Scientist: The target is an XRE-family HTH domain from an Alkalibacterium DNA-binding transcriptional regulator: MIGERLKSLRKTKQQTQEDVAKSIGVSRAAYSHFENNRNEPDIEIIKKLSDHFQVSTDYILGSDIPSWATQEDVIEIEKILDENAKMTFGGEELNEEEREDVRQVLRASLWRKLQKKKVRDTNE

The starting nanobody, numbered sequentially, is: QVQLQESGGGLVQAGGSLRLSCAASGSISNARSVTWYRQAPGKQREWVATMIRDGTITYASSVEGRFTLSRDNAKNTVYLQMNSLKPEDTAVYYCNLFESNVNYWGQGTQVTVSS

Computed backbone of the complex, before any changes:
Amino acid sequence: MIGERLKSLRKTKQQTQEDVAKSIGVSRAAYSHFENNRNEPDIEIIKKLSDHFQVSTDYILGSDIPSWATQEDVIEIEKILDENAKMTFGGEELNEEEREDVRQVLRASLWRKLQKKKVRDTNE
Amino acid sequence: QVQLQESGGGLVQAGGSLRLSCAASGSISNARSVTWYRQAPGKQREWVATMIRDGTITYASSVEGRFTLSRDNAKNTVYLQMNSLKPEDTAVYYCNLFESNVNYWGQGTQVTVSS
């Protein structure tokens, strides 16, 4: 759900709930409710969260996450992507737009790999 | 395509001040957010300060009250004014611009604070 993703983004950047709340113009208590899935942020808050966390609104909403994925799957895949964020090809320069394109391809490939693993694990 | 170049780093005594600049090759007026990060050797990259599109600025608690983030849209430049510097502020400082769902990074500038 959105709350778990917000919490992961915040912790990866080593920010407090107050840091995020100030940035998006809500109380810390209101932000805490978003992280705990007690309230859903409206579209204007989602846009500010996107600006603050430097990710797309689709990423925050989880629009590119397969329906079968667990929260643990999401955490593992995003950790792998973060650990490999500074990819370069020797001598050749990739701009940030090109790096983001590579990350999207990697994300899709990792989801396919995990899906195949889950299918194998269910066979008897 | 936006290119960013940080400058203004260097060696400074504790208690001193430095002003970092981050010059963009294009307009920053439509940037969704502007962020400074820093990274000391062997440590994770640490968030320092962010300005989002509506001008709201937030700072990490370790720098709040000592650092000031600002921008000059006419010069396509972002600034980080660092006052009352401490040895623990020693790091490579990176500027980040988030625009059109793409993150743009500078190469970083070294800040070294001696005791």
């Amino acid at each position: 759900m959105i709350g778990e993703r917000l919490k992961s983004l915040r912790k990866t950047k080593q920010q407090t709930q107050e840091d995020v709340a100030k940035s998006i113009g809500v109380s810390r208590a209101a932000y805490s409710h978003f992280e705990n899935n007690r309230n859903e942020p409206d579209i204007e808050i989602i846009k500010k969260l996107s600006d603050h966390f430097q990710v797309s609104t689709d990423y925050i909403l989880g629009s590119d996450i397969p329906s079968w994925a667990t929260q643990e799957d999401v955490i593992e895949i995003e950790k792998i992507l973060d650990e490999n964020a500074k990819m370069t090809f020797g001598g050749e320069e990739l701009n940030e737009e090109e790096r983001e394109d590579v990350r999207q391809v990697l994300r899709a490939s990792l989801w396919r790999k995990l899906q195949k693993k889950k299918v194998r694990d269910t066979n008897e | 395509q936006v290119q960013l170049q940080e400058s203004g780093g260097g060696l400074v005594q504790a208690g001193g001040s430095l002003r970092l600049s981050c010059a963009a090759s294009g307009s920053i007026s439509n940037a969704r957010s502007v962020t400074w990060y820093r990274q000391a050797p062997g440590k994770q990259r640490e968030w320092v300060a962010t300005m989002i599109r509506d001008g709201t600025i937030t700072y990490a608690s370790s720098v709040e009250g000592r650092f000031t983030l600002s921008r000059d849209n006419a010069k396509n430049t972002v600034y980080l004014q660092m006052n009352s510097l401490k040895p623990e502020d020693t790091a490579v400082y990176y500027c980040n611009l988030f625009e059109s769902n793409v993150n743009y990074w500078g190469q970083g500038t070294q800040v070294t604070v001696s005791s």

Colleague: All structures and outcomes here are computed predictions, and no affinity is measured.

Scientist: What happens with threonine 50 to isoleucine, in the binder's CDR2?

Colleague: The modelled interface deteriorates sharply. Thr50 only grazes the target's His52, and the variant has no reliable pose. The larger side chain may not fit, but so faint a contact explains little.

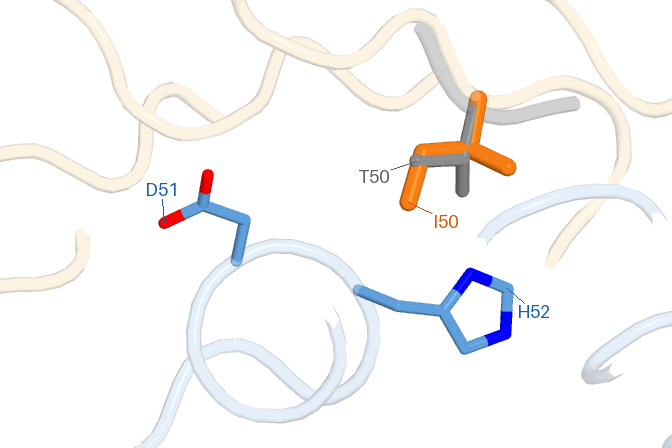
Threonine 50 to isoleucine near target Asp51 and His52, with the old side chain gray, the new one orange and target residues blue. Dashes in these pictures mark polar contacts in a single prediction; some don't hold up in repeat predictions, and the text doesn't count them.

Scientist: And phenylalanine 98 to leucine with asparagine 103 to glutamine, both in CDR3?

Colleague: That pair is predicted to weaken binding greatly. Phe98 rests against the target's Asp51, Gln54 and Val55, while Asn103 hydrogen-bonds to the Gln54 backbone. The variant cannot be placed confidently. Losing the ring or lengthening the amide could each be responsible.

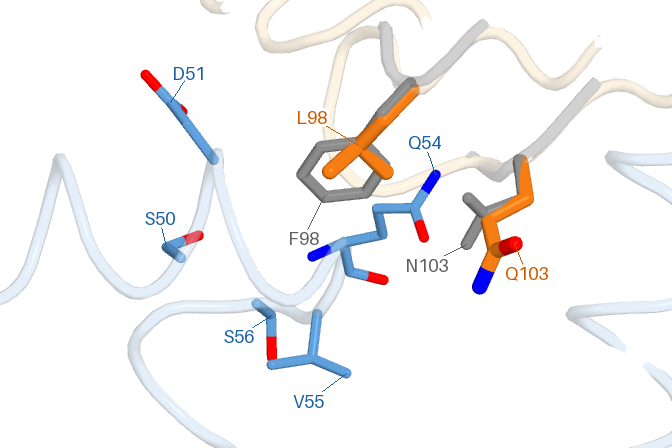
Phenylalanine 98 to leucine and asparagine 103 to glutamine, with target Asp51, Gln54 and Val55.

Scientist: How about asparagine 30 to serine in CDR1, plus threonine 58 to asparagine in CDR2?

Colleague: It comes out far behind in the prediction. Asn30 has no lasting contact, whereas Thr58 packs against the target's Lys22 and Ser23. Asparagine lacks threonine's methyl group and may pack less well, though the pose is uncertain and neither mutation is isolated.

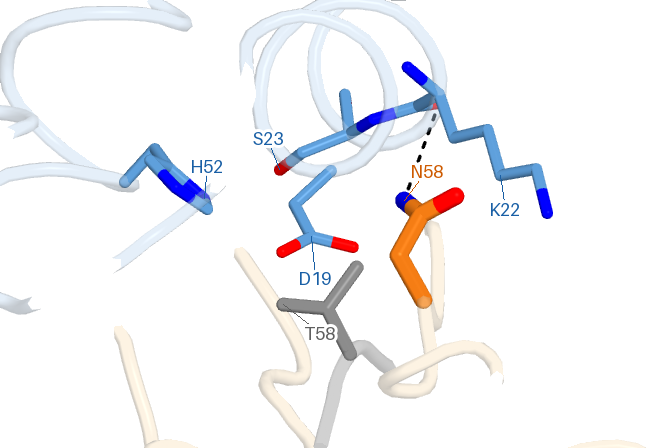
Threonine 58 to asparagine, with target Lys22 and Ser23.

Scientist: Suppose phenylalanine 98 to leucine is paired with isoleucine 52 to threonine, in CDR2?

Colleague: This is predicted to destabilize the complex severely, leaving no dependable pose. The binder's Ile52 lies against target Lys48, Asp51 and His52. Both mutations shrink side chains that meet Asp51, so lost packing is a plausible cause.

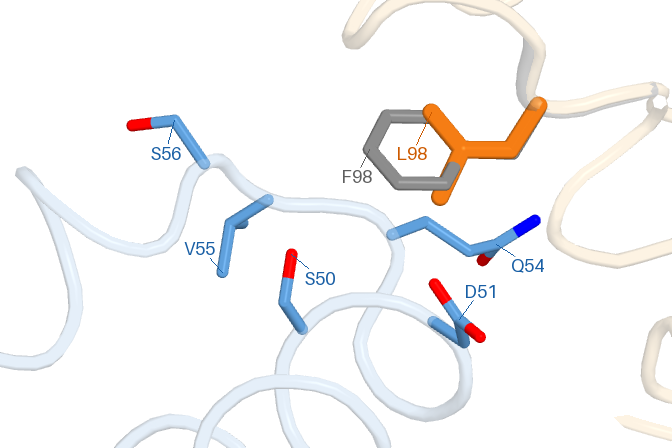
Phenylalanine 98 to leucine, with target Asp51, Gln54 and Val55.

Scientist: What about isoleucine 52 to threonine with asparagine 103 to aspartate?

Colleague: The modelled interface deteriorates badly, and its geometry is unresolved. Threonine offers less surface than isoleucine. Aspartate also lacks the amide with which Asn103 could donate a hydrogen bond to the target's Gln54 backbone. Either might matter.

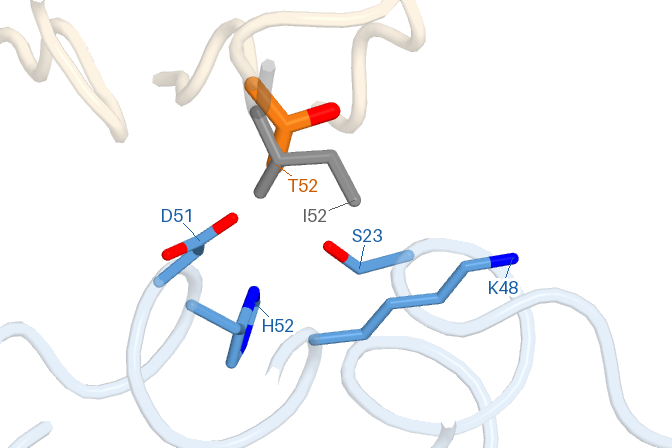
Isoleucine 52 to threonine, with target Lys48, Asp51 and His52.

Scientist: Asparagine 96 to leucine, alone in CDR3?

Colleague: Binding is predicted to weaken greatly. Asn96 hydrogen-bonds to the target's Gln54, and no convincing pose emerges with leucine. It is similar in size, but its side chain cannot hydrogen-bond, which suggests that this position needs a polar group.

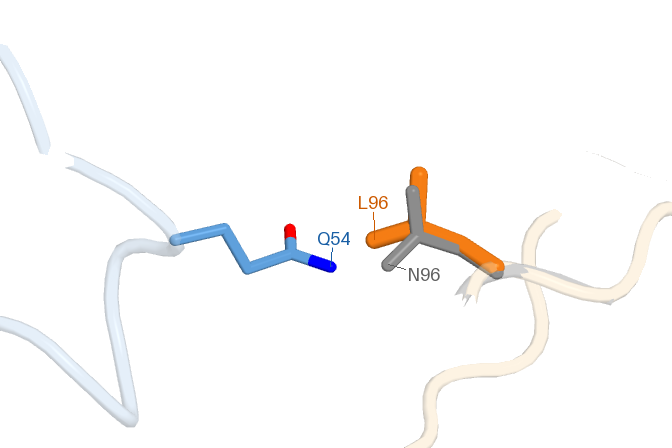
Asparagine 96 to leucine, with target Gln54.

Scientist: What does arginine 32 to histidine do in CDR1?

Colleague: It comes out behind in the prediction. Arg32 forms a hydrogen bond with the target's Ser50 and a salt bridge with Asp51. Histidine is shorter and mostly neutral, so it probably cannot reproduce them, although its placement is uncertain.

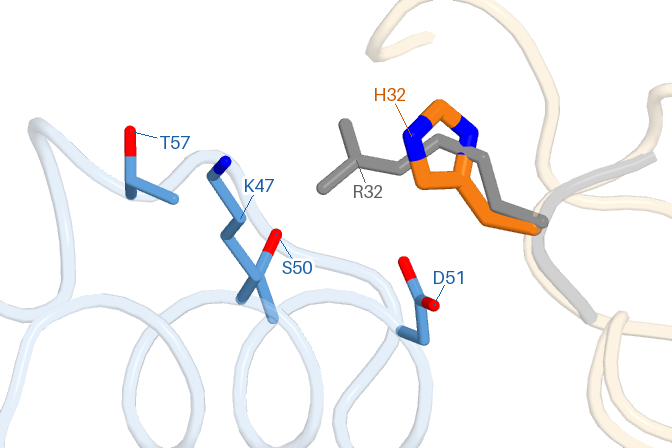
Arginine 32 to histidine, with target Ser50 and Asp51.

Scientist: And next door, serine 33 to glycine?

Colleague: The complex is predicted to be strongly destabilized. Ser33 hydrogen-bonds to the backbone of the target's Asp51, and the glycine variant has no clear pose. Removing the hydroxyl and loosening the loop could both contribute.

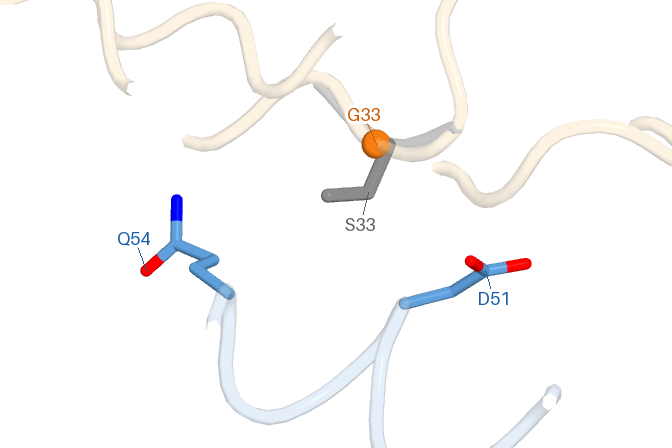
Serine 33 to glycine, with target Asp51 and Gln54.

Scientist: How does asparagine 101 to histidine fare in CDR3?

Colleague: It falls far behind in the prediction. Asn101 sits against the target's Ser56. A ring may be too bulky there, but without a trustworthy pose that remains an inference.

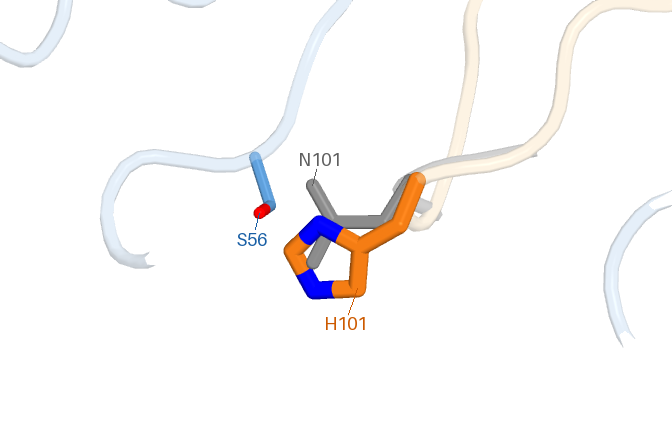
Asparagine 101 to histidine, with target Ser56.

Scientist: Take threonine 56 to lysine in CDR2, together with phenylalanine 98 to tyrosine.

Colleague: These are predicted to weaken binding. Thr56 packs against the target's Ser23, and lysine brings extra length and positive charge. Tyrosine adds a hydroxyl to the ring that meets target Asp51, Gln54 and Val55. The pose is doubtful, and I cannot separate their effects.

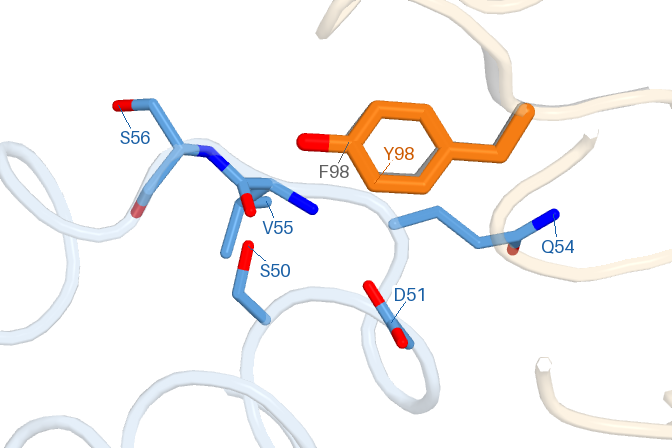
Phenylalanine 98 to tyrosine, with target Asp51, Gln54 and Val55.

Scientist: What of valine 102 to isoleucine with asparagine 103 to aspartate, in CDR3?

Colleague: The modelled interface deteriorates greatly and has no settled arrangement. Val102 makes no consistent contact, so suspicion falls on replacing Asn103, with its bond to the target's Gln54 backbone. Both variants carrying Asp103 fare poorly, though each has a second mutation.

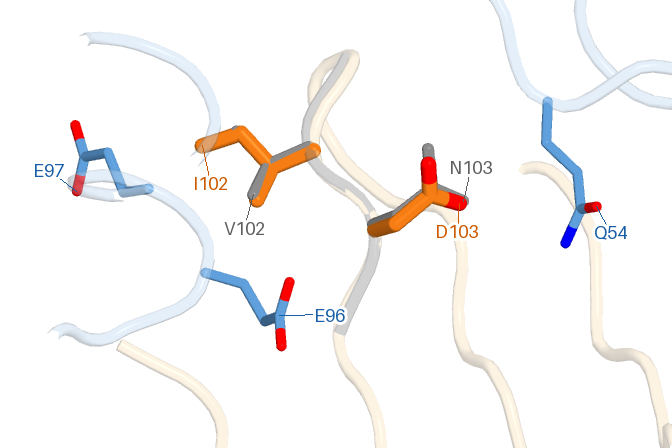
Valine 102 to isoleucine and asparagine 103 to aspartate, with target Gln54, Glu96 and Glu97.

Scientist: And arginine 32 to threonine with phenylalanine 98 to tyrosine?

Colleague: Together they are predicted to destabilize the complex heavily. Threonine cannot replace Arg32's salt bridge to the target's Asp51, and tyrosine alters the ring packing against that same residue. With no reliable pose, either explanation stays open.

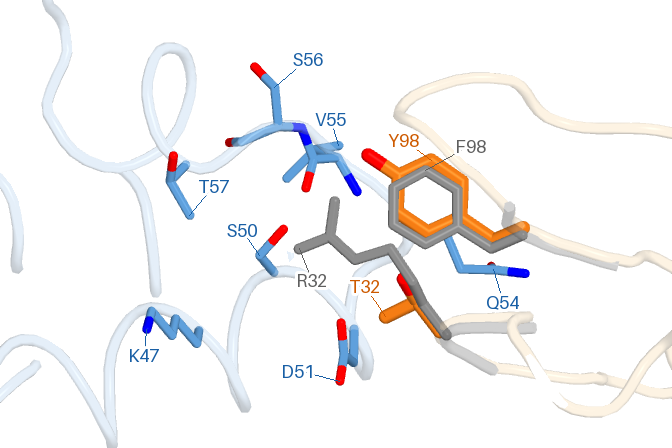
Arginine 32 to threonine and phenylalanine 98 to tyrosine, with target Ser50, Asp51, Gln54 and Val55.

Scientist: Threonine 58 to serine with asparagine 101 to tryptophan?

Colleague: This variant comes out far behind in the prediction, without a credible pose. Serine removes a methyl group where Thr58 meets the target's Lys22 and Ser23. Tryptophan adds much bulk where Asn101 meets target Ser56, so it may share histidine's apparent difficulty.

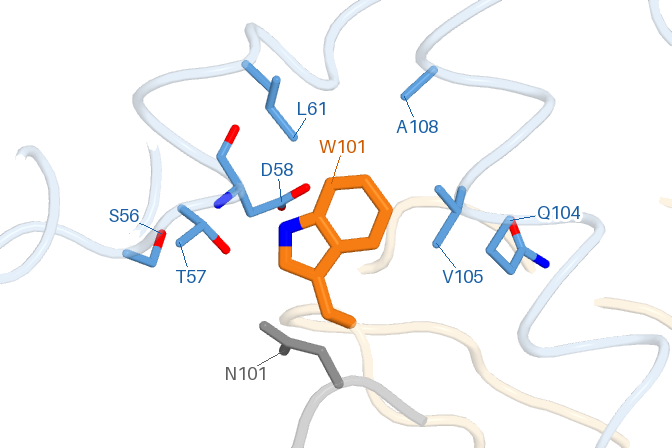
Asparagine 101 to tryptophan, with target Ser56, Thr57 and Asp58.

Scientist: What happens with isoleucine 52 to histidine and asparagine 103 to threonine?

Colleague: The modelled interface improves greatly, and this variant becomes the template. Like isoleucine, the binder's new His52 packs against target Lys48, but it also hydrogen-bonds to Asp51 and the Ser23 backbone. Thr103 only brushes target Gln54, giving up asparagine's backbone bond.

Scientist: Does the rest of the binder stay in place?

Colleague: The pose shifts. Arg32 loses its bonds to target Ser50 and Asp51. Ser33 trades its bond to the Asp51 backbone for a side-chain bond and packing, while framework Gln44 gains packing against target Gln14. Histidine's ability to bridge two polar partners is an attractive explanation, but the mutations arrive together.

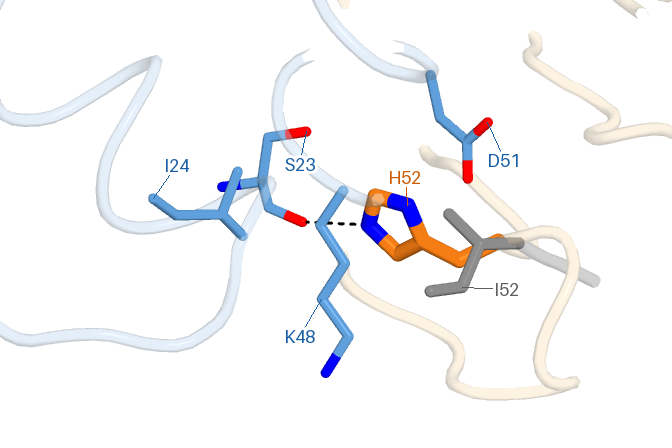
Isoleucine 52 to histidine, with target Ser23, Lys48 and Asp51.

Scientist: On that template, what about threonine 56 to leucine and tyrosine 59 to isoleucine, in CDR2?

Colleague: They are predicted to weaken binding greatly. Binder position 56 packs against the target's Lys48 before and after, and position 59 still just skims Lys22. The contacts do not explain the loss.

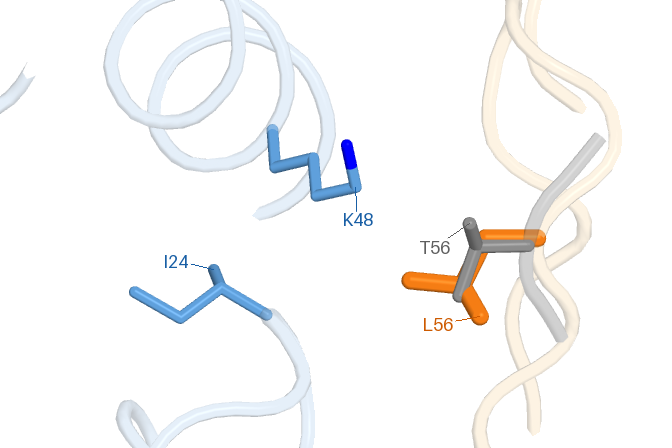
Threonine 56 to leucine, with target Ile24 and Lys48.

Scientist: And asparagine 96 to serine?

Colleague: That is predicted to stabilize the complex, so Ser96 joins the template. It keeps the hydrogen bond to the target's Gln54. Framework Tyr37 gains packing against Gln54, while Phe98 loses its packing against target Asp51. Given the leucine result, I infer that this position favors a hydrogen-bonding group, and that a smaller one may fit more easily.

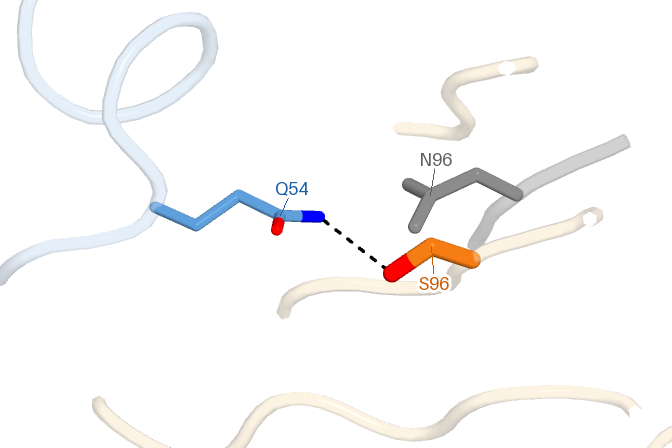
Asparagine 96 to serine, with target Gln54.

Scientist: How about aspartate 54 to threonine in CDR2, with tyrosine 104 to arginine in CDR3?

Colleague: The modelled interface deteriorates sharply. Asp54's salt bridge to the target's Lys48 disappears, and threonine makes no stable contact in its place. Neither does either residue at 104. Ser33 returns to the backbone of target Asp51, and Phe98 loses packing against Ser50. The missing charge pair is the likeliest cause, though an indirect effect of Arg104 is possible.

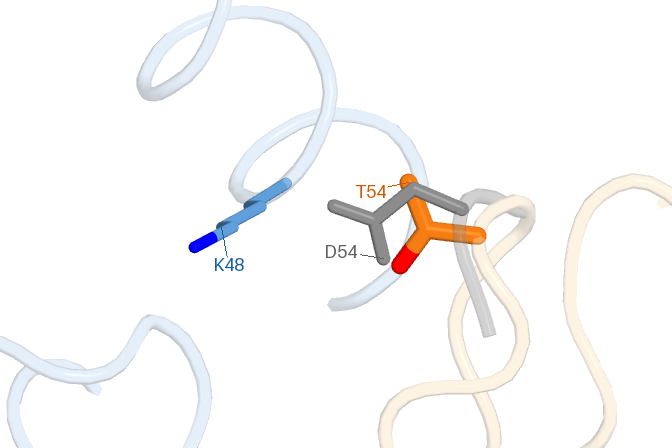
Aspartate 54 to threonine, with target Lys48.

Scientist: What does asparagine 30 to glycine do alongside tyrosine 59 to isoleucine?

Colleague: The pair comes out ahead in the prediction, and both enter the template. Position 30 still has no persistent contact, and position 59 remains at the fringe of target Lys22. Elsewhere, Arg53 gains packing against target Asp51 and Thr56 against Lys48, while Tyr37 loses its hydrogen bond and packing with Gln54.

The effect may be indirect, perhaps through loop shape, and neither mutation can take the credit alone. Since Ile59 is tolerated here, Leu56 looks the more suspect in their earlier pairing.

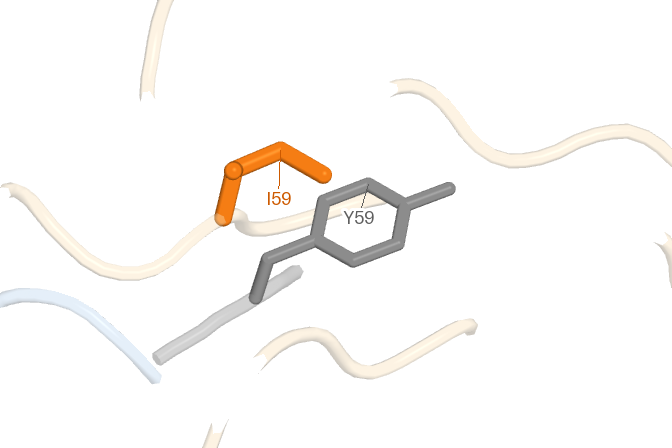
Tyrosine 59 to isoleucine, with no target residue near enough to draw.

Scientist: And threonine 35 to isoleucine in CDR1, with histidine 52 to isoleucine?

Colleague: Binding is predicted to weaken greatly. Thr35 hardly reaches the target's Asp51, whereas Ile35 packs against Gln54. The binder's Ile52 packs against target Lys48, Asp51 and His52, but lacks histidine's bonds to Asp51 and the Ser23 backbone.

The pose shifts, restoring the original bonds of Arg32 and Ser33. Ser33 loses its side-chain bond to Asp51, and Gln44 and Trp47 lose packing against target Gln14 and Lys22, respectively. This supports histidine's role in setting the pose, although Ile35 may contribute.

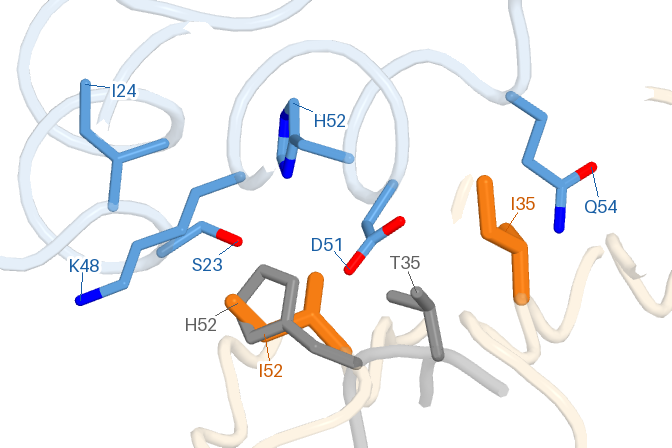
Histidine 52 to isoleucine and threonine 35 to isoleucine, with target Ser23, Lys48, Asp51, His52 and Gln54.

Scientist: Which design is best overall?

Colleague: The template carrying Gly30, His52, Ile59, Ser96 and Thr103. It comes out far ahead of the start in the prediction, with a confidently modelled interface. Its sequence is: QVQLQESGGGLVQAGGSLRLSCAASGSISGARSVTWYRQAPGKQREWVATMHRDGTITIASSVEGRFTLSRDNAKNTVYLQMNSLKPEDTAVYYCSLFESNVTYWGQGTQVTVSS

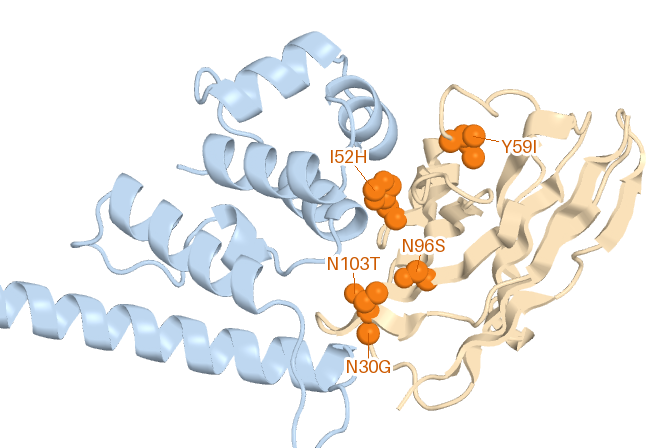
The final complex, with the target pale blue, the binder pale orange and side chains that differ from the start as orange spheres.

Scientist: So what does this target want from a binder?

Colleague: The predictions favor polar partners around the target's Asp51. The binder supplies Ser33's hydroxyl, Arg53's salt bridge and His52, which also bonds to the Ser23 backbone. They favor an acid at binder position 54 to pair with target Lys48, despite the nearby like charge of Glu44, and a small polar residue at 96 for target Gln54.

Around these, Phe98 packs against target Ser50, Gln54 and Val55, and Asn101 against Ser56. Threonines 56 and 58 meet target Lys48 and Ser23, respectively. The framework contributes too, with Gln44 on target Gln14, Trp47 on Lys22, Ser23 and His52, and Glu64 forming a salt bridge with Lys22.

The predictions argue against isoleucine at binder position 50, glycine at 33, leucine at 96 and bulky rings at 101. With less certainty, because those mutations come in pairs, they discourage replacing His52, Asp54, Thr56, Thr58 or Phe98.